# Side-chain replacements in an antibody Fv modelled against HycI

HycI is a peptidase involved in hydrogenase maturation. The site considered here combines a hydrophobic helical surface with neighbouring loops and several charged side chains. All structures and binding effects described below come from computation, and none has been measured.

Target sequence: MGKSINLRNNYMNSKKHILMGIGNLLRGDDGIGSIIAQKFKDHNWLSLDCGVAPENFTSIIKKNRPNLLVLIDVVEMGLEPGQYRIIPPEKIDIMHLTTHSISLSFLISYLKNFSKEIIFIGIQPKLIDYSTPISPEILKSADEIIRILKDKKLNTIKKL

Starting Fv: VH: QVHLVQSGAEVKEPGSSVTVSCKASGGNFSKDLTSWVRQAPGQGLEWMGGIILFFEKITSAQRFQGRVTFTADESTTTVYMDLSSLRSDDTAVYYCARRAITFSSLRRGYPEEDEESWGQGTLVTVSS VL: EIVMTQSPATLSLSSGERATLSCRASRSVYRHFAWYQQKPGQAPRLLIYDASNRATGFSARFAGSGSGTEFTLTISSLQSEDSAIYYCQQNNLNTPHTFGQGTKVEIK

The predicted pose of the binder on its target:
Amino acid sequence: MGKSINLRNNYMNSKKHILMGIGNLLRGDDGIGSIIAQKFKDHNWLSLDCGVAPENFTSIIKKNRPNLLVLIDVVEMGLEPGQYRIIPPEKIDIMHLTTHSISLSFLISYLKNFSKEIIFIGIQPKLIDYSTPISPEILKSADEIIRILKDKKLNTIKKL
Amino acid sequence: QVHLVQSGAEVKEPGSSVTVSCKASGGNFSKDLTSWVRQAPGQGLEWMGGIILFFEKITSAQRFQGRVTFTADESTTTVYMDLSSLRSDDTAVYYCARRAITFSSLRRGYPEEDEESWGQGTLVTVSS
Amino acid sequence: EIVMTQSPATLSLSSGERATLSCRASRSVYRHFAWYQQKPGQAPRLLIYDASNRATGFSARFAGSGSGTEFTLTISSLQSEDSAIYYCQQNNLNTPHTFGQGTKVEIK
């Protein structure tokens, strides 16, 4: 007779999307992904400040199975500082030909097993250096991205 | 520092199977990549496959698919390689190797130490 | 699978000479690329990772370069302890890894 309370449905329905902000707060613009994750608040989103170790947060994605997973990090793209792009999966290894961060494409391929859609947003840094402030251009871009997320206007972000 | 100890040498009949173990001490057993590489006498290196437990990722080289299986036991920090339907050209030294993997998009001037440890090798001889 | 092709098969040089080893991938491996050194009776040793980073314990005489499909290992002044077989490897985590067939470096 009595209905069982479906706690699984309540938790899944209350948070449909996840943001993973990636960055190092000790290194100027490199901290912007973490800042975005700290500032972004929305009832449909779980915001994760991953720091430099997004792999430590994958169990949360696996358990929640989000409809949309957004990753945000700084990326050297050869653009004017503060510009941001959606980075297609096939370009991730190309974008890092001169950097050490070669395992991000593998991490994204793993997370695709638990997410209906994955979007990676790269922000062009101006200065990455220890104990420097985040550049104004990057802070302005962070506020724009937060507004885009809240307004559900991700389709307005240029693809790289 | 990771240390790898492999099981001892084996002599096998054609058509049988072999299991080579690789016990790790140190490192992060679940997140490290364990690879298997073999070398026939006088020949080059041949990658057979690898396993990352945390991501449930197992990959094998195409020529060994259907004959090789990789498994692991977290409680003993041991990885196993099983090779079936042995033939004389499977005579080789079998190595395990282990390295850590980083997943940040940028190390951003932070040097990443890329340490790789190898087991001592296990000679498997398949009699003719 | 990605085929890794090394040249030359054997490189015989005098002590002090510059050695240049080449490795070509059948399609781009970006910087998912390593060099290994192997001496007789020993397991291979990682020498270069991510195409150009020298592993701990190797002299600055060893330098790796390249990206995409073309890679080079240079030994700037060859010494007797550098006599070994050198293997290239592509190691993209999303694909089966593959080794080249090896280049034997020997001192005349």

Numbering is sequential along each chain, rather than following an antibody scheme. Binder residues are labelled VH or VL, and unlabelled residues belong to the target. Each variant is built on, and compared with, the best design so far, called the reference. The starting Fv is the first reference.

## Variant 1

VH F55M + E56D + E112L is predicted to diminish binding sharply. In the reference, the CDR-H2 ring of VH Phe55 lies against Phe106, Leu107 and Tyr110, VH Glu56 forms a salt bridge with Lys62, and VH Glu112 makes no lasting contact. The variant cannot be placed reliably. Flexible methionine may fit the aromatic patch less well, but the replacements cannot be judged separately.

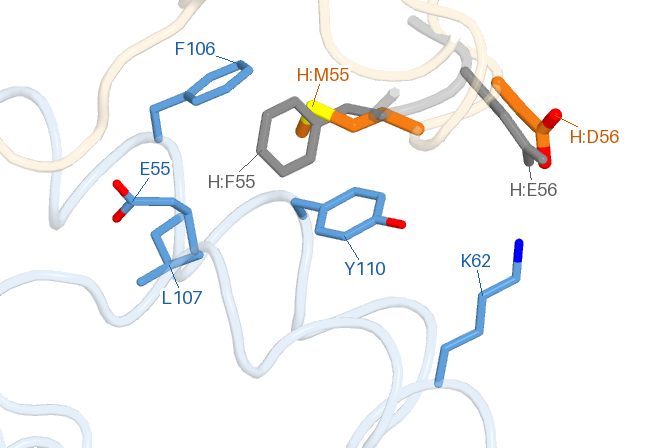
VH F55M + E56D near Lys62, Phe106 and Tyr110, with old side chains in gray, new ones in orange and target residues in blue. Only one of the repeated predictions is pictured each time, with dashes for its possible hydrogen bonds; the text goes by what most predictions agree on, which may be fewer bonds.

## Variant 2

For VH F55V + I101V + S105P, predicted affinity falls steeply, and no dependable binding mode emerges. In the reference, CDR-H3 residues VH Ile101 and VH Ser105 only graze the target. Valine may be too short to cover the patch under VH Phe55, while proline could distort the loop.

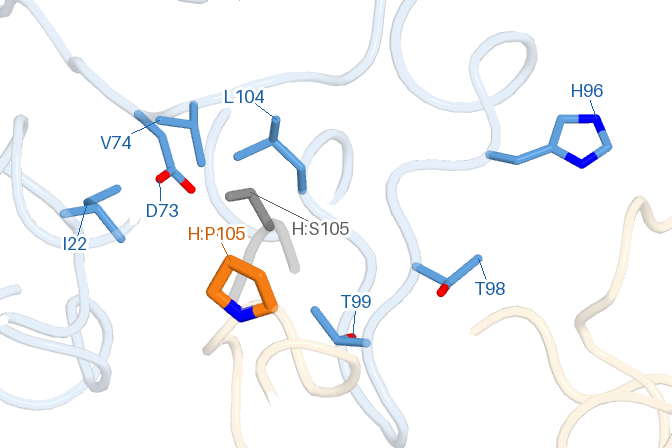
VH S105P with Asp73, Val74 and Thr99.

## Variant 3

VH S104Y + VL D50H leaves predicted binding essentially unchanged. VH Ser104 hydrogen-bonds to the backbone of Val52, whereas the tyrosine rests against Ile22 and Ser101 in a shifted pose. VL His50 loses the aspartate's marginal contact with His100 and Ile102. New packing may offset the lost hydrogen bond. The reference stays.

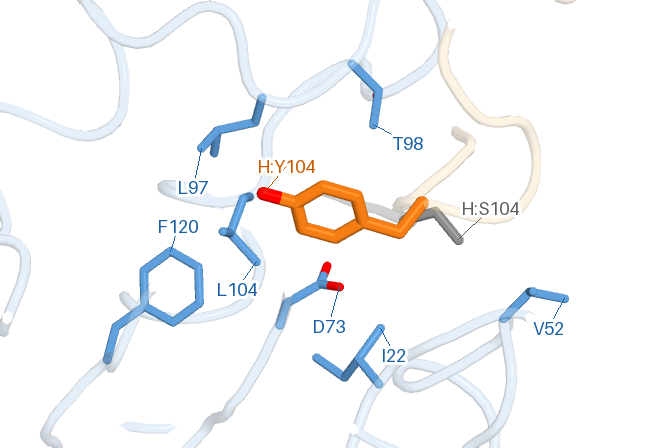
VH S104Y with Ile22, Val52 and Asp73.

## Variant 4

The predicted effect of VH I101P + F103L is strongly negative. VH Phe103 normally reaches Glu55, Ser103, Phe106 and Leu107, while VH Ile101 just brushes Ser103. With the variant's position uncertain, a smaller side chain in that hydrophobic site and a proline constraining CDR-H3 are both plausible causes.

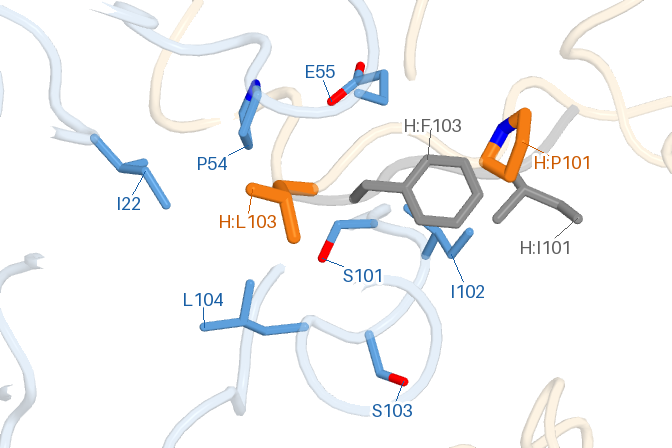
VH I101P + F103L with Pro54, Glu55, Ile102 and Ser103.

## Variant 5

With VH F55I + T102K + VL N94W, predicted affinity falls by a wide margin. The replacements affect the VH Phe55 ring, a backbone hydrogen bond between VH Thr102 and Ser103, and CDR-L3 residue VL Asn94, which hydrogen-bonds to Ser105 and touches Phe106. No credible pose results. Tryptophan may be too bulky for the asparagine's place, although all three replacements disturb existing contacts.

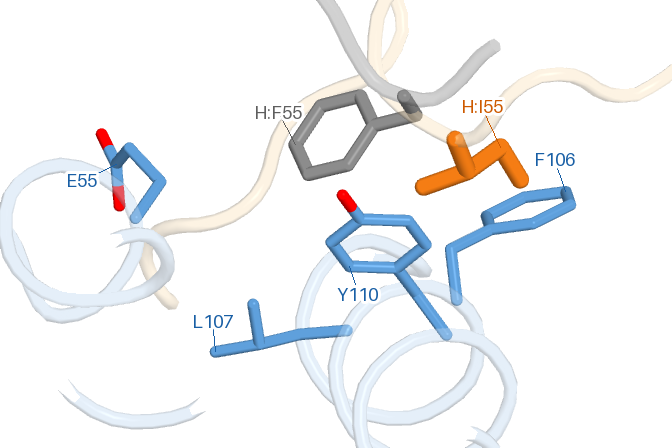
VH F55I with Phe106, Leu107 and Tyr110.

## Variant 6

VH L106P + Y110Q + VL N53L has a roughly neutral predicted effect. All three original residues have only glancing contacts. As the pose shifts, VH Pro106 and VL Leu53 settle against His100, VH Gln110 meets Val52, and the VH Arg108 backbone gains a hydrogen bond to Asn24. These additions bring no clear net benefit, and the reference is kept.

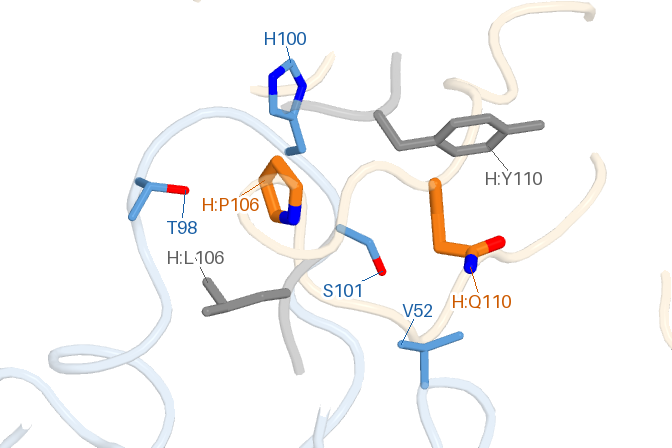
VH L106P + Y110Q near Val52 and His100, with the old binder superimposed on the new pose.

## Variant 7

VH K57R + F103M + VL R31K is predicted to diminish binding. VH Arg57 keeps the lysine's contact with Phe106 and adds a hydrogen bond to Ser109. VH Met103 leaves Ser103, Phe106 and Leu107 for Pro54, Ile102 and Leu104, staying beside Glu55 and hydrogen-bonding to it through the backbone. VL Lys31 loses a faint contact with His96, and VH Arg107 gains one with Val52. The loss of the ring at VH 103 may outweigh these gains.

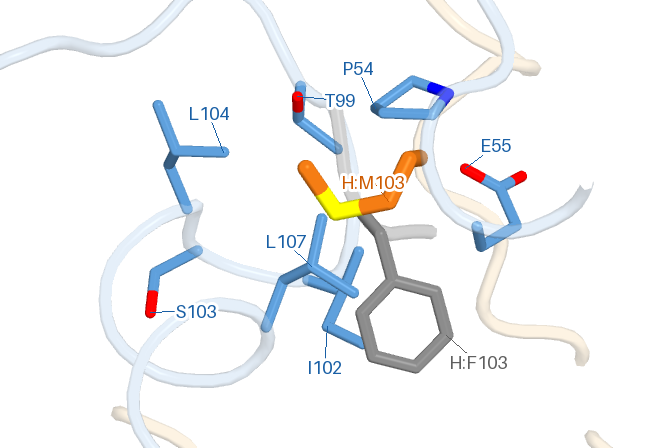
VH F103M with Pro54, Glu55, Ile102 and Leu104.

## Variant 8

Predicted affinity rises with VH T102S + L106G + VL H32Y. In CDR-L1, VL Tyr32 preserves the histidine's hydrogen bond to Asp93 and also lies against that residue, giving up contact with Ile102. The backbone hydrogen bond at VH 102 moves from Ser103 to Ser101. VH Gly106 sheds a slight contact with Asp73, and VH Tyr110 now meets Val52. The longer VL side chain may fit Asp93 better, and the smaller VH residues may let CDR-H3 settle. This variant becomes the reference.

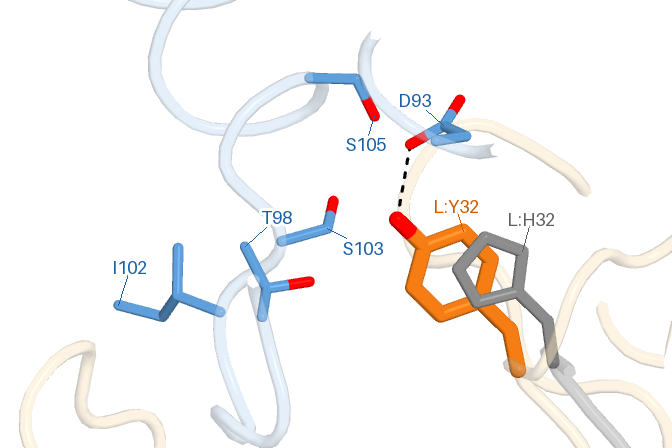
VL H32Y with Asp93, Ile102 and Ser103.

## Variant 9

VH S104G + VL N94F has a large negative predicted effect. In the current reference, VH Ser104 touches Val52, and VL Asn94 sits against Phe106 while hydrogen-bonding to Ser109. The variant has no well-defined placement. A phenylalanine side chain cannot supply that hydrogen bond, and glycine may loosen CDR-H3.

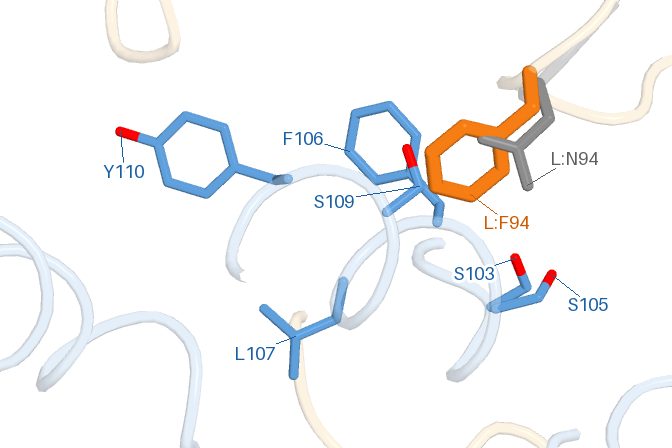
VL N94F near Ser105, Phe106 and Ser109, with the variant superimposed on the earlier design's pose.

## Variant 10

VH F55Y + I101T + VL L93F is predicted to diminish binding greatly. VH Tyr55 retains Phe106 and Tyr110 and adds Leu107. VH Thr101, at a position previously without stable contact, touches Phe106 and makes a backbone hydrogen bond to Ser103. VL Phe93 adds Ile102 to the leucine's contact with Phe106, and VH Lys31 and VH Phe54 gain contact with Glu55.

However, the salt bridge from VH Glu56 to Lys62 disappears, as does the packing of VL Asn94 against Phe106. Crowding around Phe106 may displace interactions worth more than those gained.

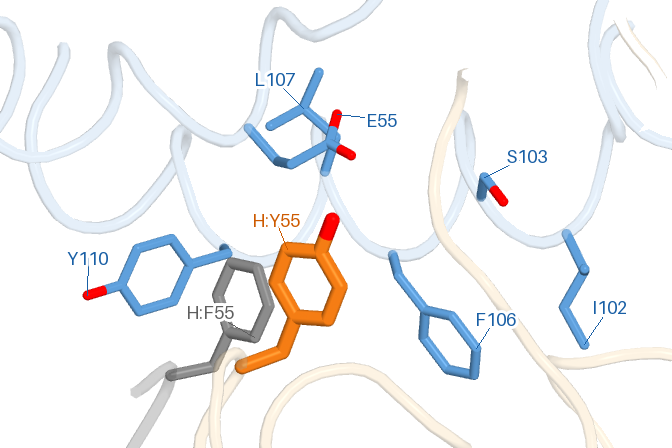
VH F55Y with Phe106, Leu107 and Tyr110.

## Variant 11

Predicted affinity falls heavily for VH F103R + VL Y30R, which yields no trustworthy pose. In the reference, VH Phe103 contacts Pro54, Glu55, Ser103 and Leu107 and makes a backbone hydrogen bond to His100, while VL Tyr30 covers Asp93 and Ile94. Despite the nearby acidic residues, arginine may be a poor substitute for a ring at either position.

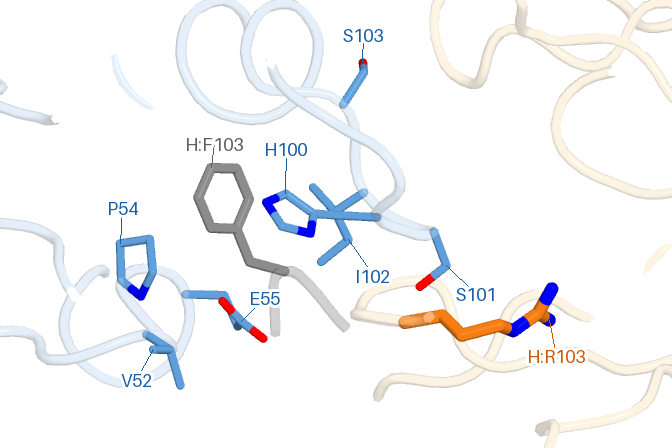
VH F103R near Pro54, Glu55 and His100, with the variant superimposed on the earlier design's pose.

## Variant 12

For VH S104H + VL R31N + N94I, the predicted effect is severely negative. The original residues contact Val52, His96, and Phe106 with Ser109, respectively, and the new arrangement is unresolved. Isoleucine, like phenylalanine, lacks the hydrogen-bonding side chain of VL Asn94. Size alone seems an unlikely problem at VH 104, since variant 3 accommodates tyrosine, albeit in a shifted pose.

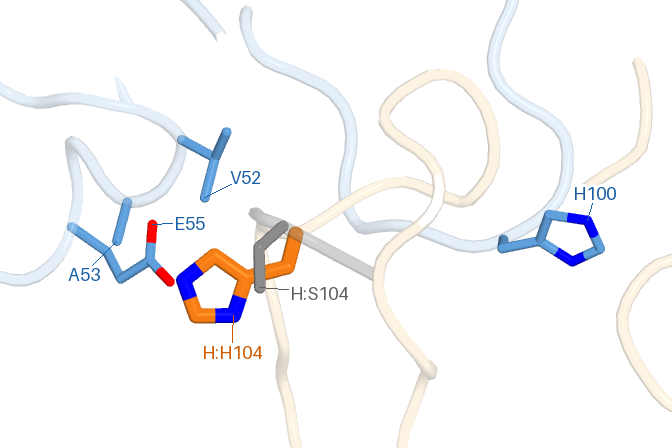
VH S104H with Val52, Glu55 and His100.

## Variant 13

VH F54H + E115I is predicted to boost binding. VH Phe54 only skims Glu55, Thr58 and Tyr110, whereas histidine hydrogen-bonds to Thr58 and the backbone of Glu55. VH Ile115 lightly brushes His100 where the glutamate had no stable contact, and VH Tyr110 loses Val52. A polar ring suited to this polar edge is the likeliest source of the gain, though it is not tested alone. Both replacements enter the reference.

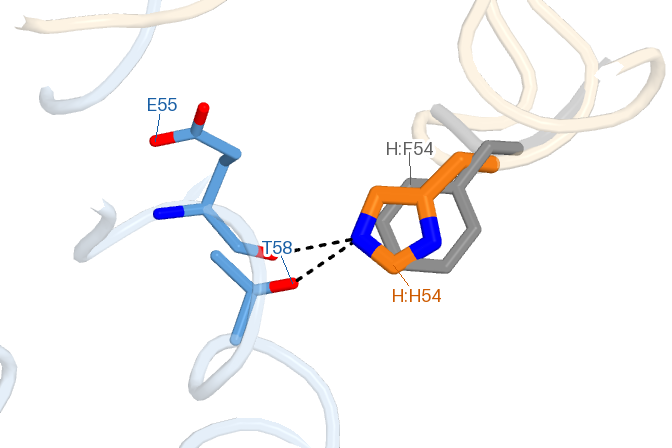
VH F54H with Glu55 and Thr58.

## Variant 14

The predicted effect of VH E56D + I101L is positive. VH Asp56 maintains the salt bridge to Lys62 with a shorter side chain. VH Leu101 keeps the contact that isoleucine now makes with Ile102 and extends it to Ser101, perhaps because its branching fits this loop better. The result also suggests that VH E56D is not the main problem in variant 1, although the background differs. This variant is the new reference.

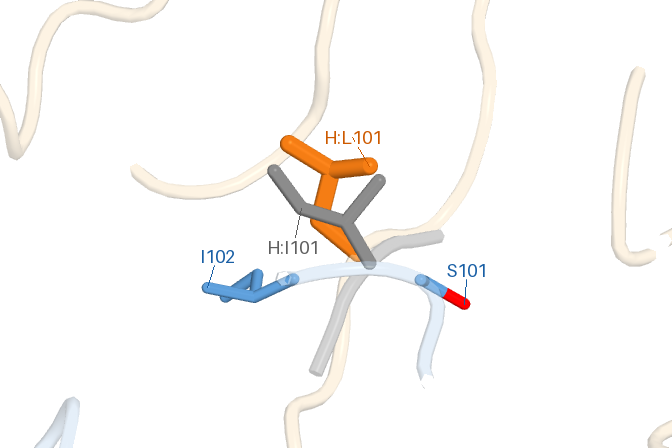
VH I101L with Ser101 and Ile102.

## Variant 15

With VL Y30W + L93R, predicted affinity falls drastically and the model finds no convincing placement. VL Tyr30 ordinarily rests on Asp93 and Ile94, and VL Leu93 on Phe106. Arginine would bring charge to a hydrophobic contact, and tryptophan may be too large for the tyrosine's space.

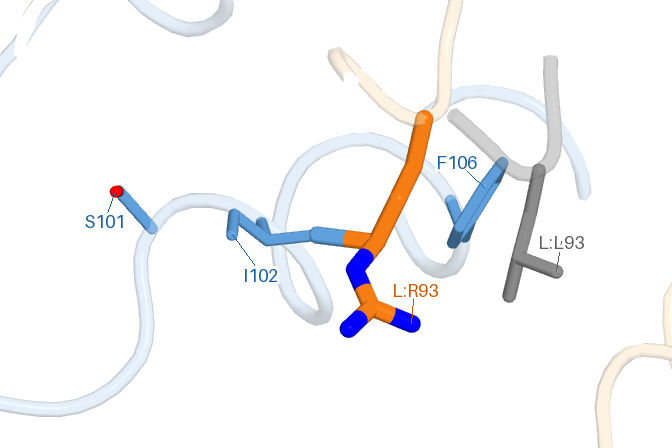
VL L93R with Ser101, Ile102 and Phe106.

## Variant 16

VH F103G + VL Y32T is predicted to diminish binding substantially. In the reference, VH Phe103 nestles among Ile22, Pro54, Ile102, Leu104 and Leu107, with a backbone hydrogen bond to Glu55. VL Tyr32 contacts Ser103 and hydrogen-bonds to Asp93. No reliable pose remains, plausibly because glycine empties the pocket and threonine is too short to reach Asp93.

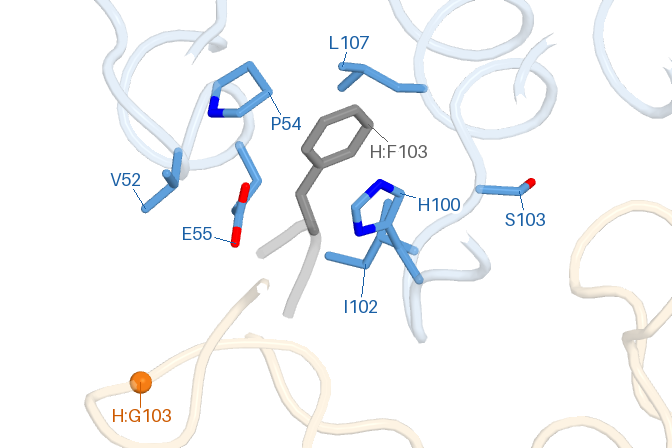
VH F103G near Pro54, Ile102 and Leu107, with the variant superimposed on the earlier design's pose.

## Final design

The best design is variant 14, carrying VH F54H + E56D + I101L + T102S + L106G + E115I + VL H32Y. Its predicted binding is far stronger than that of the starting Fv, and its modelled interface is of moderate confidence.

Final Fv: VH: QVHLVQSGAEVKEPGSSVTVSCKASGGNFSKDLTSWVRQAPGQGLEWMGGIILHFDKITSAQRFQGRVTFTADESTTTVYMDLSSLRSDDTAVYYCARRALSFSSGRRGYPEEDIESWGQGTLVTVSS VL: EIVMTQSPATLSLSSGERATLSCRASRSVYRYFAWYQQKPGQAPRLLIYDASNRATGFSARFAGSGSGTEFTLTISSLQSEDSAIYYCQQNNLNTPHTFGQGTKVEIK

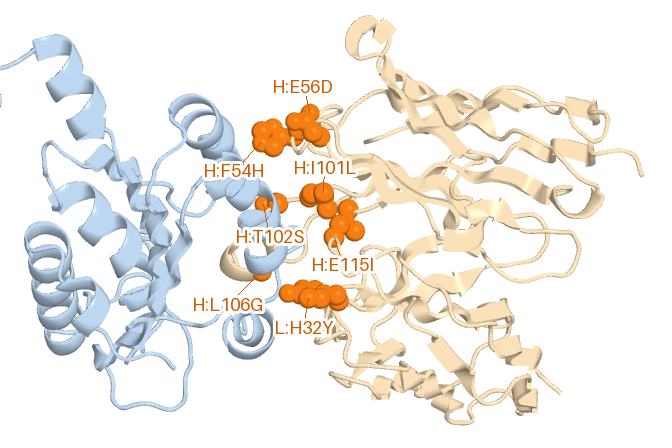
The final complex, with the target in pale blue, the binder in pale orange and side chains that differ from the start as orange spheres.

## What the predictions favor

Because replacements always come in groups, preferences at single positions are inferences. The predictions favor a hydrophobic core: VH Phe103 in the pocket lined by Ile22, Pro54, Ile102, Leu104 and Leu107, and VH Phe55 against Ile102, Phe106 and Tyr110. VH Ile52, VH Lys57 and VL Leu93 also surround Phe106, and VH Leu101 covers Ser101 and Ile102.

Around this core, they favor polar groups with matching partners: VH His54 at Glu55 and Thr58, an acid at VH 56 for Lys62, VH Lys31 at Asn56, and VL Asn94 at Ser105 and Ser109. Tyrosines suit VL 30 and VL 32 beside Asp93, and small residues suit VH 102 and VH 106. A CDR-H3 arginine pairs with Asp30 and Asp73, a role held by VH Arg108 at the start and VH Arg107 at the end.

The predictions argue against replacing VH Phe55, VH Phe103, VL Tyr30 or VL Leu93, and against hydrophobic residues at VL 94, since every such variant has lower predicted affinity. Extra contacts alone do not ensure a gain, particularly when established ones are lost.